# Shaping a nanobody against a DUF2007 domain-containing protein

A helical phenylalanine sits at the centre of this site on the target, a DUF2007 domain-containing protein, with a strand and acidic loops nearby. Structures and shifts in binding alike come from computation, with nothing measured at the bench.

Target sequence: MALFGRGRPRPPGPGDLHVGDFRFDDWETVADFADLQTAQAFAGQLTHLGIENALVADHELDRFGRGEIFLRVPGESYGDATVALDGLD

Starting nanobody: QVQLQESGGGLVQAGGSLRLSCAASGTTSSILLMGWYRQAPGKEREFVATIFRDGYANYADSVKGRFTISRDNAKNTVYLQMNSLKPEDTAVYYCAVTLRSPRLELYWGQGTQVTVSS

Predicted complex (target, then binder):
């Protein structure tokens, strides 16, 4: 019996990129990336671990999804996010 | 320096299967992300699949349901099981890993050719 509706988990898809979005100016940057798909994989990993996050850029990306991309978290999550991205060593 | 050795590429008929492997060596750092990217002639390198240390995996839409990524953390080895191969999957497949902070940097293998004939 397959589950129906919104209760079924999905793999993370592309996270929304927030270009020039001042709402995230006071969030902490935990990583930066040159391409959107790699950035989205890491954002998805943080979401999978229950860590709120956003992908932010100062400028629109090129047509191939390349540019300067920052992965940001709320300040209170910085420690947890850093540990998560460091591979739990 | 981390060293990545891909294997398992080759020529296969459409509808066939291949299994790629990539062993990472030369580092004592934990490897958080391992993955596969590919580049077809005349195209940009594109994402195929990634898998994190805890098994969390992501796939490009074009390969979902046909490709499966897995890893063996004890061996620092990532695998890509490719089923139902199509000529459009023809490309050089690159292993990629990230190493421990402070910056997350991707390291790339030399690539292994996969050719799918019709």
């Amino acid at each position: 019996m397959a589950l129906f509706g919104r209760g079924r988990p999905r793999p993370p898809g592309p996270g929304d990129l927030h270009v020039g979005d001042f709402r995230f100016d006071d969030w902490e940057t935990v990583a930066d990336f040159a391409d959107l798909q790699t950035a989205q994989a890491f954002a998805g990993q943080l979401t999978h671990l229950g860590i709120e996050n956003a992908l932010v850029a100062d400028h629109e990306l090129d047509r191939f999804g390349r540019g300067e991309i920052f992965l940001r978290v709320p300040g209170e999550s910085y420690g947890d996010a850093t540990v998560a991205l460091d591979g739990l060593d | 320096q981390v060293q990545l050795q891909e294997s398992g590429g080759g020529l296969v008929q459409a509808g066939g299967s291949l299994r790629l492997s990539c062993a990472a060596s030369g580092t004592t750092s934990s490897i958080l992300l391992m993955g596969w990217y590919r580049q077809a002639p005349g195209k940009e390198r594109e994402f195929v699949a990634t898998i994190f240390r805890d098994g969390y995996a992501n796939y490009a839409d074009s390969v979902k349901g046909r490709f499966t990524i897995s890893r063996d953390n004890a061996k620092n080895t990532v695998y890509l099981q490719m089923n139902s191969l199509k000529p459009e999957d023809t490309a050089v497949y690159y292993c990629a890993v990230t190493l421990r902070s402070p910056r997350l940097e991707l390291y790339w293998g030399q690539g292994t050719q996969v050719t799918v004939s019709s």

Numbering runs sequentially along each chain, without an antibody scheme. That phenylalanine, target F42, is surrounded by binder L32 and L33 in CDR1, F52 in CDR2, and T98 and L104 in CDR3. Each step mutates the incumbent, the best binder so far.

## F52W

Is predicted binding better after F52W, or not? It is worse. Binder F52 lies against target A41, F42 and Q45. Tryptophan trades A41 for L85, and binder L32 loses target F42, suggesting that the larger ring crowds this patch.

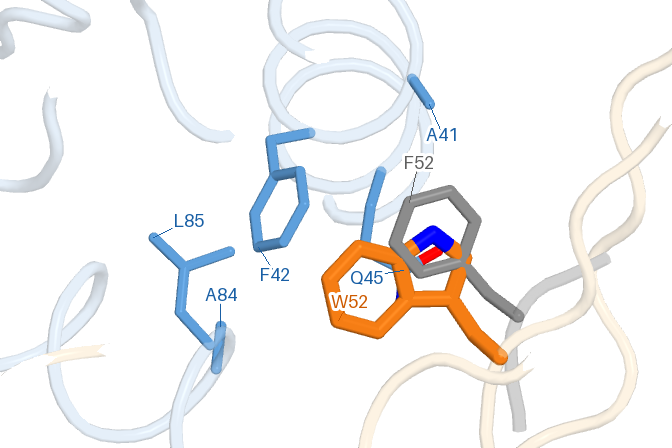
F52W, with the old side chain gray, the new one orange, and target A41, F42, Q45 and L85 blue. Here and below, any dashes link polar atoms that lie close in one sampled model; the discussion ignores those that don't recur across predictions.

## L33I and T50S

Do L33I and T50S undermine the incumbent? Yes, severely, in the prediction. Binder L33 rests on target F42, while T50 in CDR2 grazes target A41. The variant cannot be placed reliably, so contacts offer no explanation.

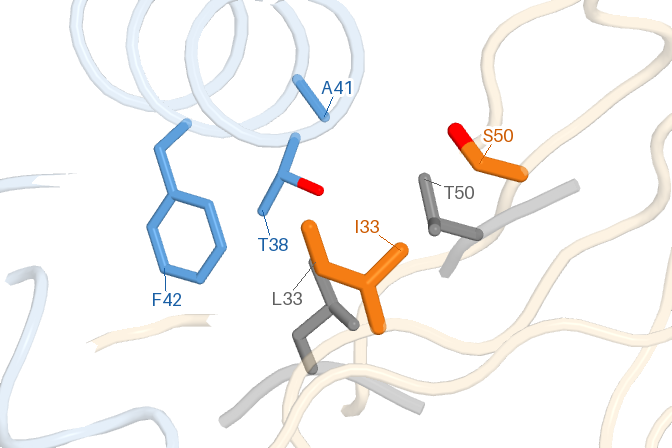
L33I and T50S near target T38, A41 and F42.

## Y56T

Does Y56T tend to improve or spoil binding? It is predicted to spoil it. In CDR2, Y56 covers target G44, Q45 and H48. Threonine only brushes the last two and seems too short, despite a new salt bridge from binder R103 to target E68.

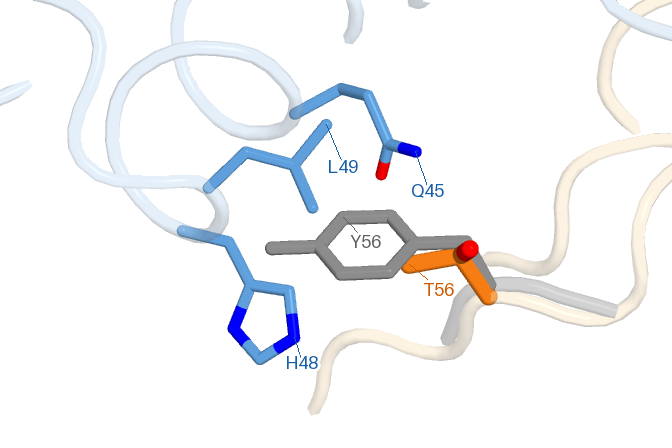
Y56T near target Q45 and H48, with the old binder laid onto the new pose.

## L33V, Y56T, R103V and L106T

Is binding better after L33V, Y56T, R103V and L106T? No, it is computed to be far worse. These mutations shorten side chains facing the target helix and remove the charge pairing binder R103 with target D32. No dependable pose emerges to apportion blame.

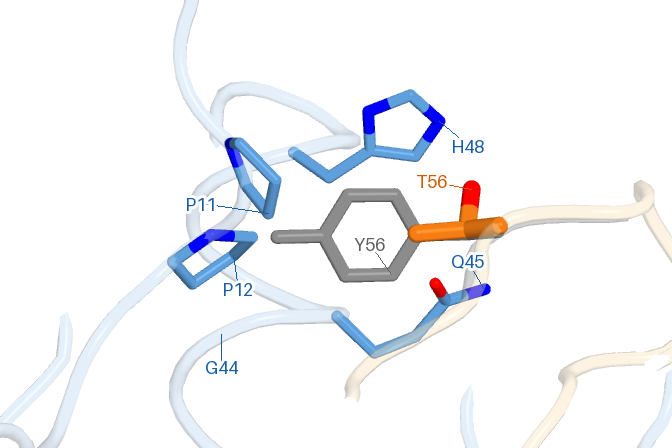
Y56T near target G44, Q45 and H48, with the variant laid onto the earlier pose.

## F52N and L104Y

Do F52N and L104Y undercut what already works? Yes, predicted binding falls sharply. Both original side chains meet target F42, and binder L104 also reaches target A31, F33 and L85. Added polarity may suit this greasy surface poorly, though the new pose is uncertain.

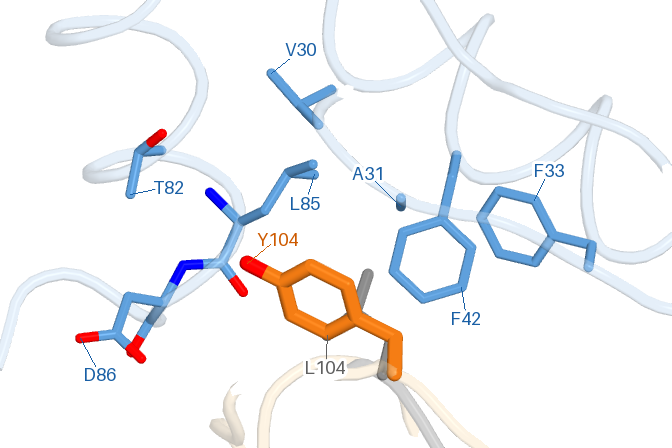
L104Y near target F33, F42 and L85, with the variant laid onto the earlier pose.

## Y56A

Would Y56A help or harm binding? The prediction is harm. Alanine keeps only a faint touch on target Q45, the pose shifts, and binder L32 leaves target F42 while binder L106 settles against target T38. Again, the tyrosine's reach appears useful.

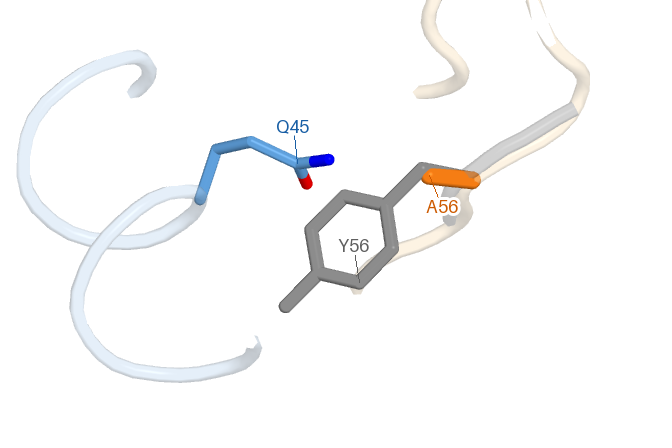
Y56A near target Q45, with the old binder laid onto the new pose.

## L104I

Is modelled binding better after L104I, or not? Better, yes, and the mutation is kept. Isoleucine stays against target F33 and F42, gives up A31 and L85, and forms a backbone-to-backbone hydrogen bond with target D32. Binder framework Y37 also gains a hydrogen bond to target Q37. Beta branching favors an extended backbone, which may help CDR3 pair with the target strand.

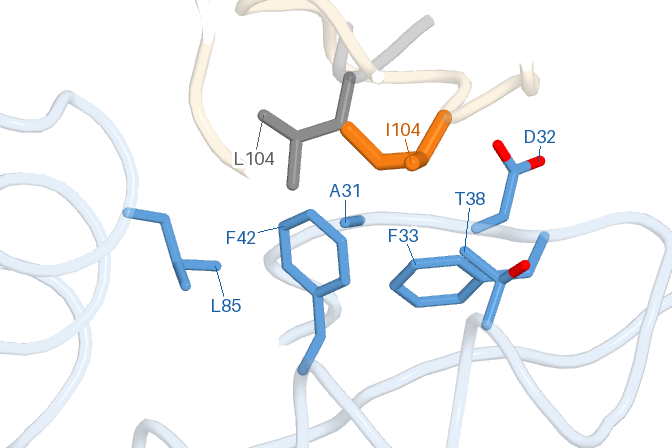
L104I near target D32, F33 and F42.

## T98R and L106I

Do T98R and L106I undermine the new incumbent? Yes, the predicted loss is large. Binder T98 adjoins target F42, and L106 skims target D35 and T38. Arginine may be too bulky here, but there is no trustworthy pose to confirm it.

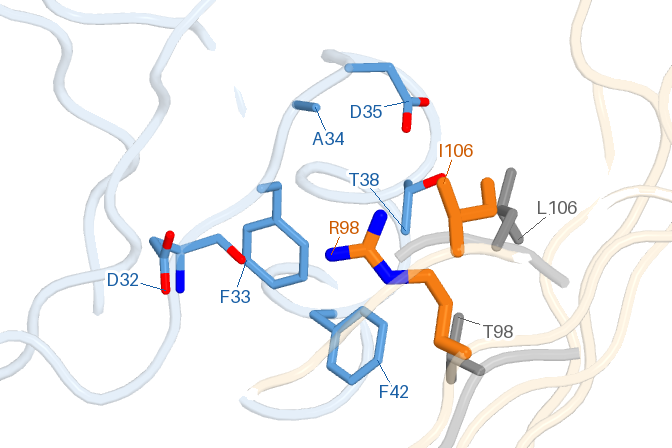
T98R and L106I near target D35, T38 and F42.

## D54N, T98V, P102K and I104L

Do D54N, T98V, P102K and I104L improve or spoil binding? They are expected to spoil it badly. The pose shifts, and binder 54 in CDR2 leaves target Q45 for V83 and D86. Binder 102 and 104 lose their backbone bonds to target D32, with L104 bonding to target A34 instead. The strand pairing seems to slip.

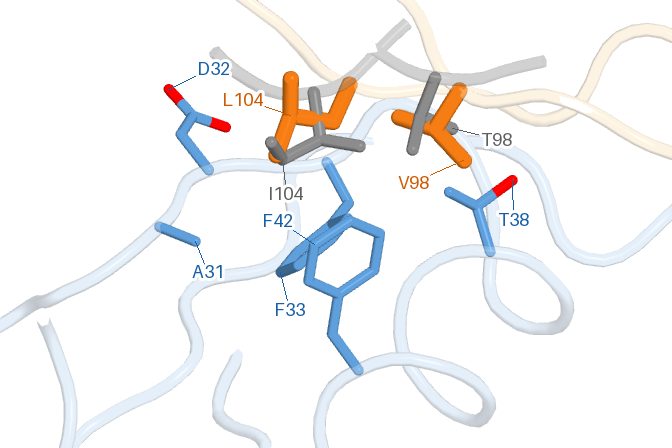
I104L and T98V near target D32, F33, T38 and F42.

## R53S, D54S, P102R and I104L

Is binding better after R53S, D54S, P102R and I104L? No, it is predicted to be much worse. Binder S53 gains a hydrogen bond to target L88 and binder L104 one to target A34. These apparently cannot offset the bonds lost from binder 54, 102 and Y37 to target Q45, D32 and Q37, respectively.

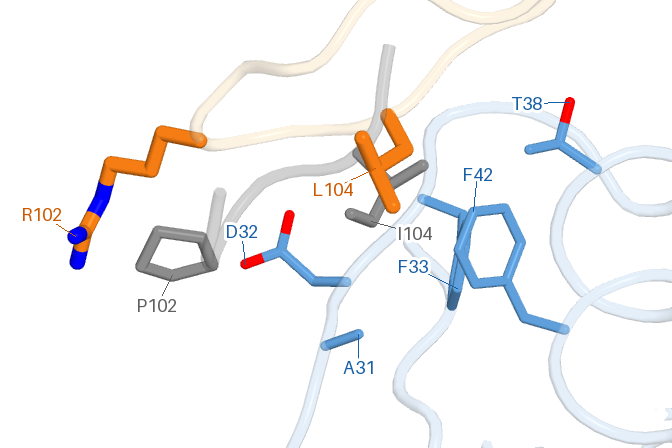
I104L and P102R near target D32, F33 and F42.

## D54G, Y56T, R100Y and R103F

Do D54G, Y56T, R100Y and R103F erode the incumbent's modelled binding? Yes, greatly. They remove the side chains that hydrogen-bond to target Q45, cover H48 and form salt bridges with D86 and D32. Without a credible pose, the cause stays open.

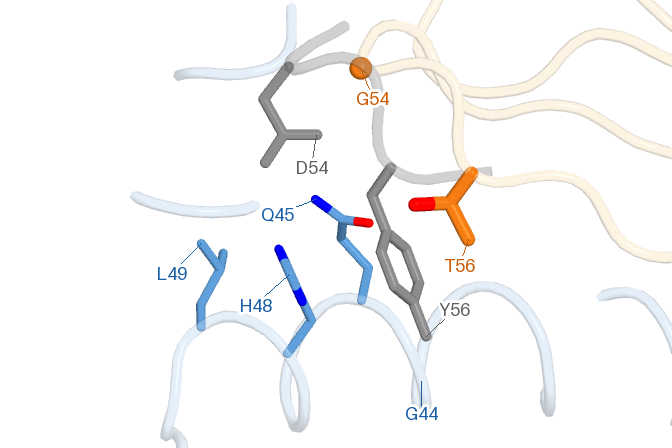
Y56T and D54G near target G44, Q45 and H48.

## Y56L and I104A

Would Y56L and I104A strengthen or weaken binding? They weaken it markedly in the prediction. Leucine loses target G44, while alanine keeps target F33 but loses F42 and the D32 backbone bond. Both probably fill their spaces less well.

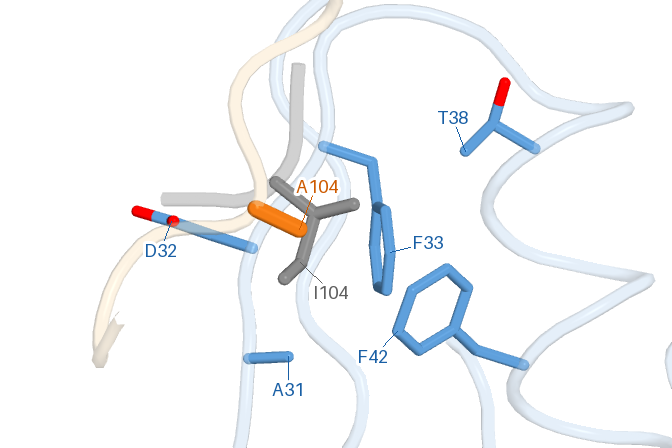
I104A near target D32, F33 and F42.

## P102R and E105R

Is predicted binding better after P102R and E105R? Yes, and both CDR3 mutations are carried forward. Binder R102 keeps the backbone bond to target D32 and adds hydrogen bonds to target Y78 and the T29 backbone. Where E105 has no steady partner, R105 forms a salt bridge with target D32, bonds to its backbone and leans on A34. Positive charge plausibly suits this acidic surface, though neither mutation is tested alone.

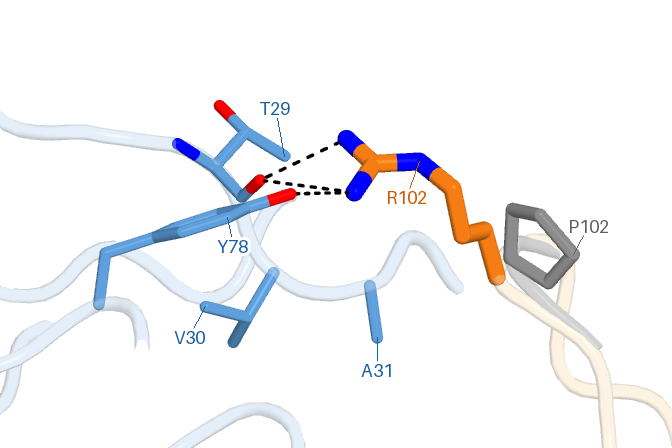
P102R near target T29, V30 and Y78.

## I31F, L32P, N58D and L99T

Do I31F, L32P, N58D and L99T undermine the incumbent? No, they are predicted to build on it, and all four stay. In CDR1, P32 exchanges target F42 and L85 for D86, which binder F31 also grazes. T99 in CDR3 brushes target L88, D58 in CDR2 has no lasting contact, and binder I104 gains target A31. These modest changes do not clearly explain the gain.

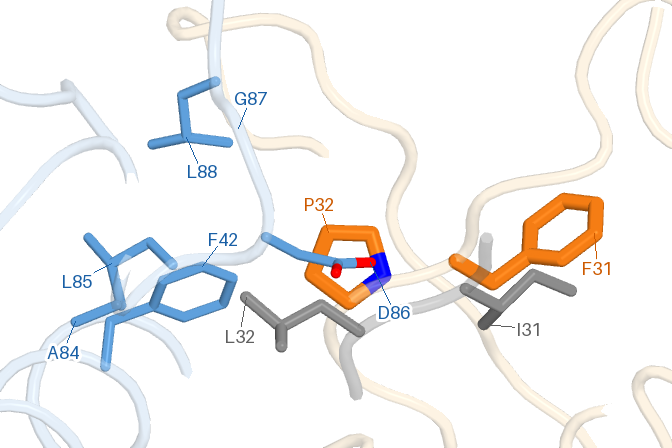
L32P and I31F near target F42, L85 and D86.

## F31I and R105E

Do the reversions F31I and R105E improve or spoil binding? They spoil it badly, as computed. Both positions lose touch with the target, and hydrogen bonds to target Q37 and Y78 disappear elsewhere. Replacing the salt bridge to target D32 with a like charge is a likely contributor.

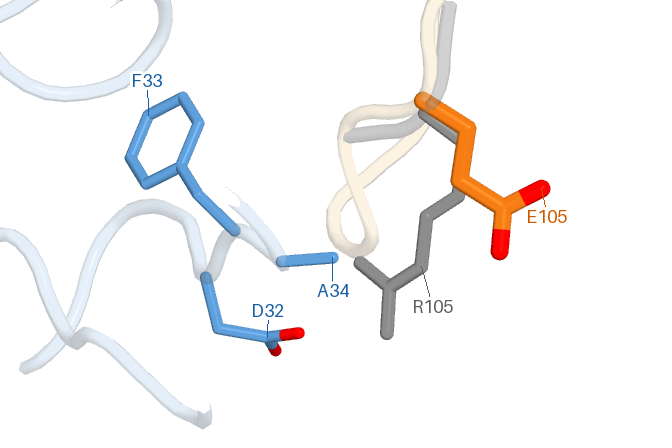
R105E near target D32, F33 and A34.

## I104L

Is binding better after I104L alone? No, it is predicted to be worse. Leucine retains target A31, F33, F42 and the D32 backbone bond but loses L88, and binder Y37 loses its bond to target Q37. Isoleucine's advantage may therefore lie in its shape more than in that backbone bond.

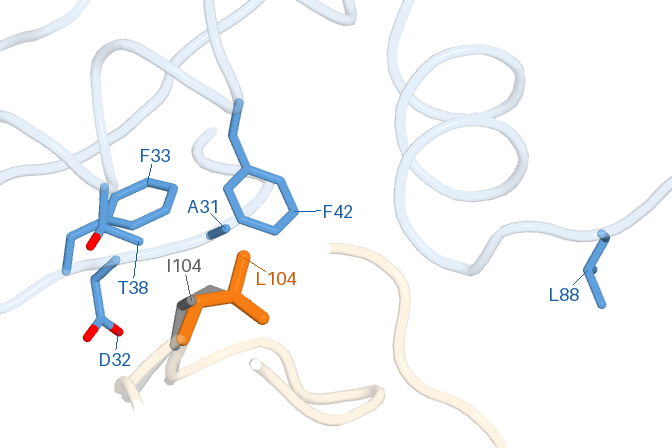
I104L near target F33, F42 and L88.

## L33I

Does L33I by itself undermine the incumbent? Yes, predicted binding drops steeply. Binder L33 nestles against target A41 and F42, whereas the variant finds no convincing pose. As the two residues are isomers, the position of the branch probably matters.

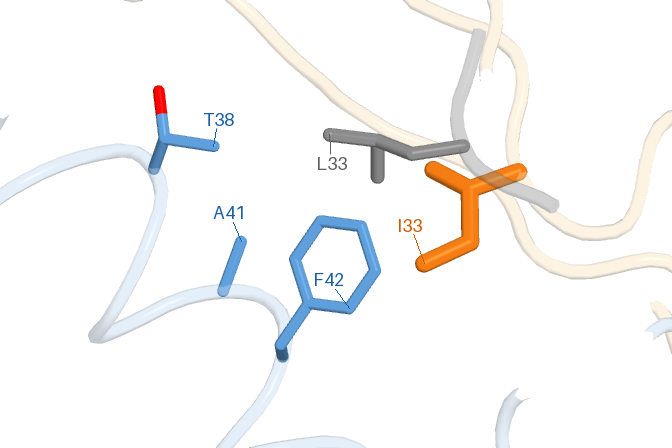
L33I near target T38, A41 and F42.

## T50I, Y56R, R100K and R102K

Do T50I, Y56R, R100K and R102K improve or spoil predicted binding? They seem to do neither, so the incumbent stays. Binder I50 meets target A41, and R56 hydrogen-bonds to target A41 and Q45 while covering H48. Meanwhile, the lysines give up the salt bridge to target D89 and hydrogen bonds to Y78 and T82. Gains and losses may cancel.

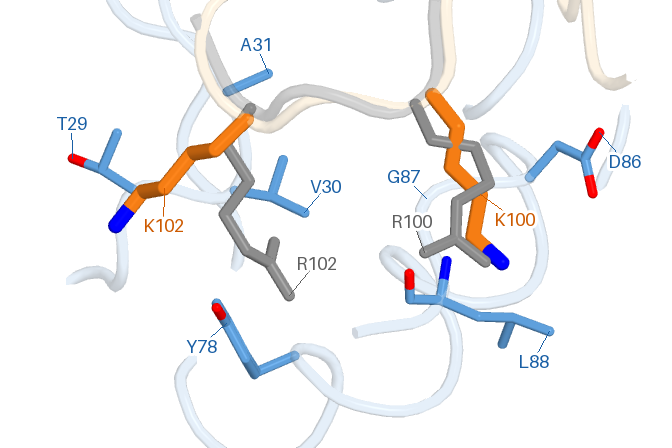
R102K and R100K near target T29, V30, Y78 and D86.

## S30R, D54N, R102G and R105E

Is binding better after S30R, D54N, R102G and R105E? No, the prediction is far worse. Binder N54 still bonds to target Q45, but R30 in CDR1 loses the hydrogen bond to target D86. G102 abandons the network around target Y78, T82 and L88, and E105 forfeits the salt bridge to target D32. The CDR3 losses plausibly weigh most.

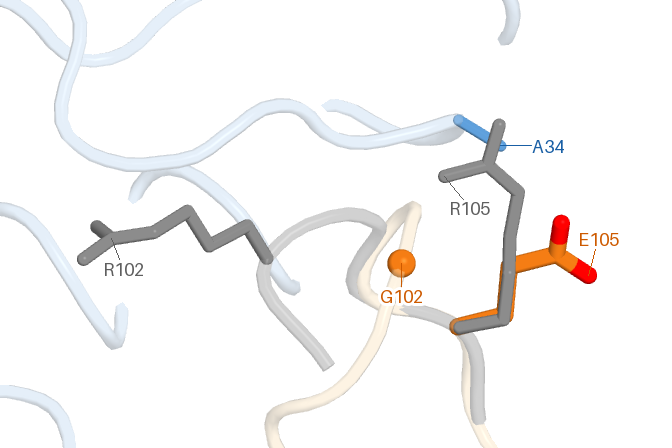
R102G and R105E near target A34, with the old binder laid onto the new pose.

## What this target wants

The best design carries I31F, L32P, N58D, L99T, P102R, L104I and E105R, and is predicted to bind far better than the start, with a confidently modelled interface.

Final sequence: QVQLQESGGGLVQAGGSLRLSCAASGTTSSFPLMGWYRQAPGKEREFVATIFRDGYADYADSVKGRFTISRDNAKNTVYLQMNSLKPEDTAVYYCAVTTRSRRIRLYWGQGTQVTVSS

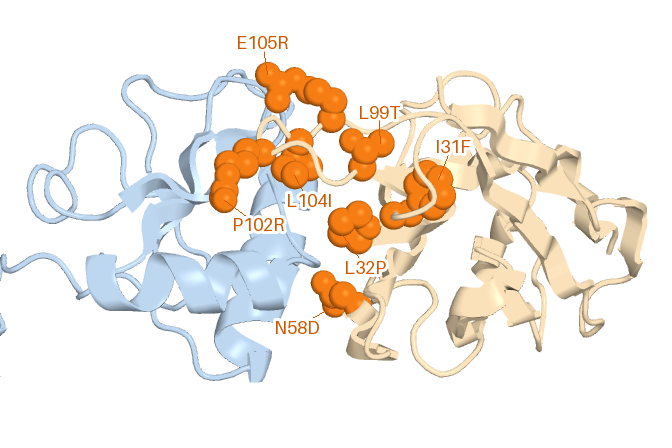
The final complex, with the target pale blue, the binder pale orange and side chains that differ from the start as orange spheres.

The predictions favor a closely fitted hydrophobic core around target F42: leucine at binder 33, phenylalanine at 52 and isoleucine at 104. Binder 56 appears to need enough length to cover target Q45 and H48, which tyrosine supplies and arginine may too.

Around that core, they favor CDR3 backbone pairing with target D32, an arginine at binder 102 reaching target Y78 and T82, and another at 105 pairing with D32, although support for both arginines comes from combined mutations. They argue against isoleucine at binder 33, tryptophan at 52, short side chains at 56, leucine at 104 and, less directly, a negative charge at 105.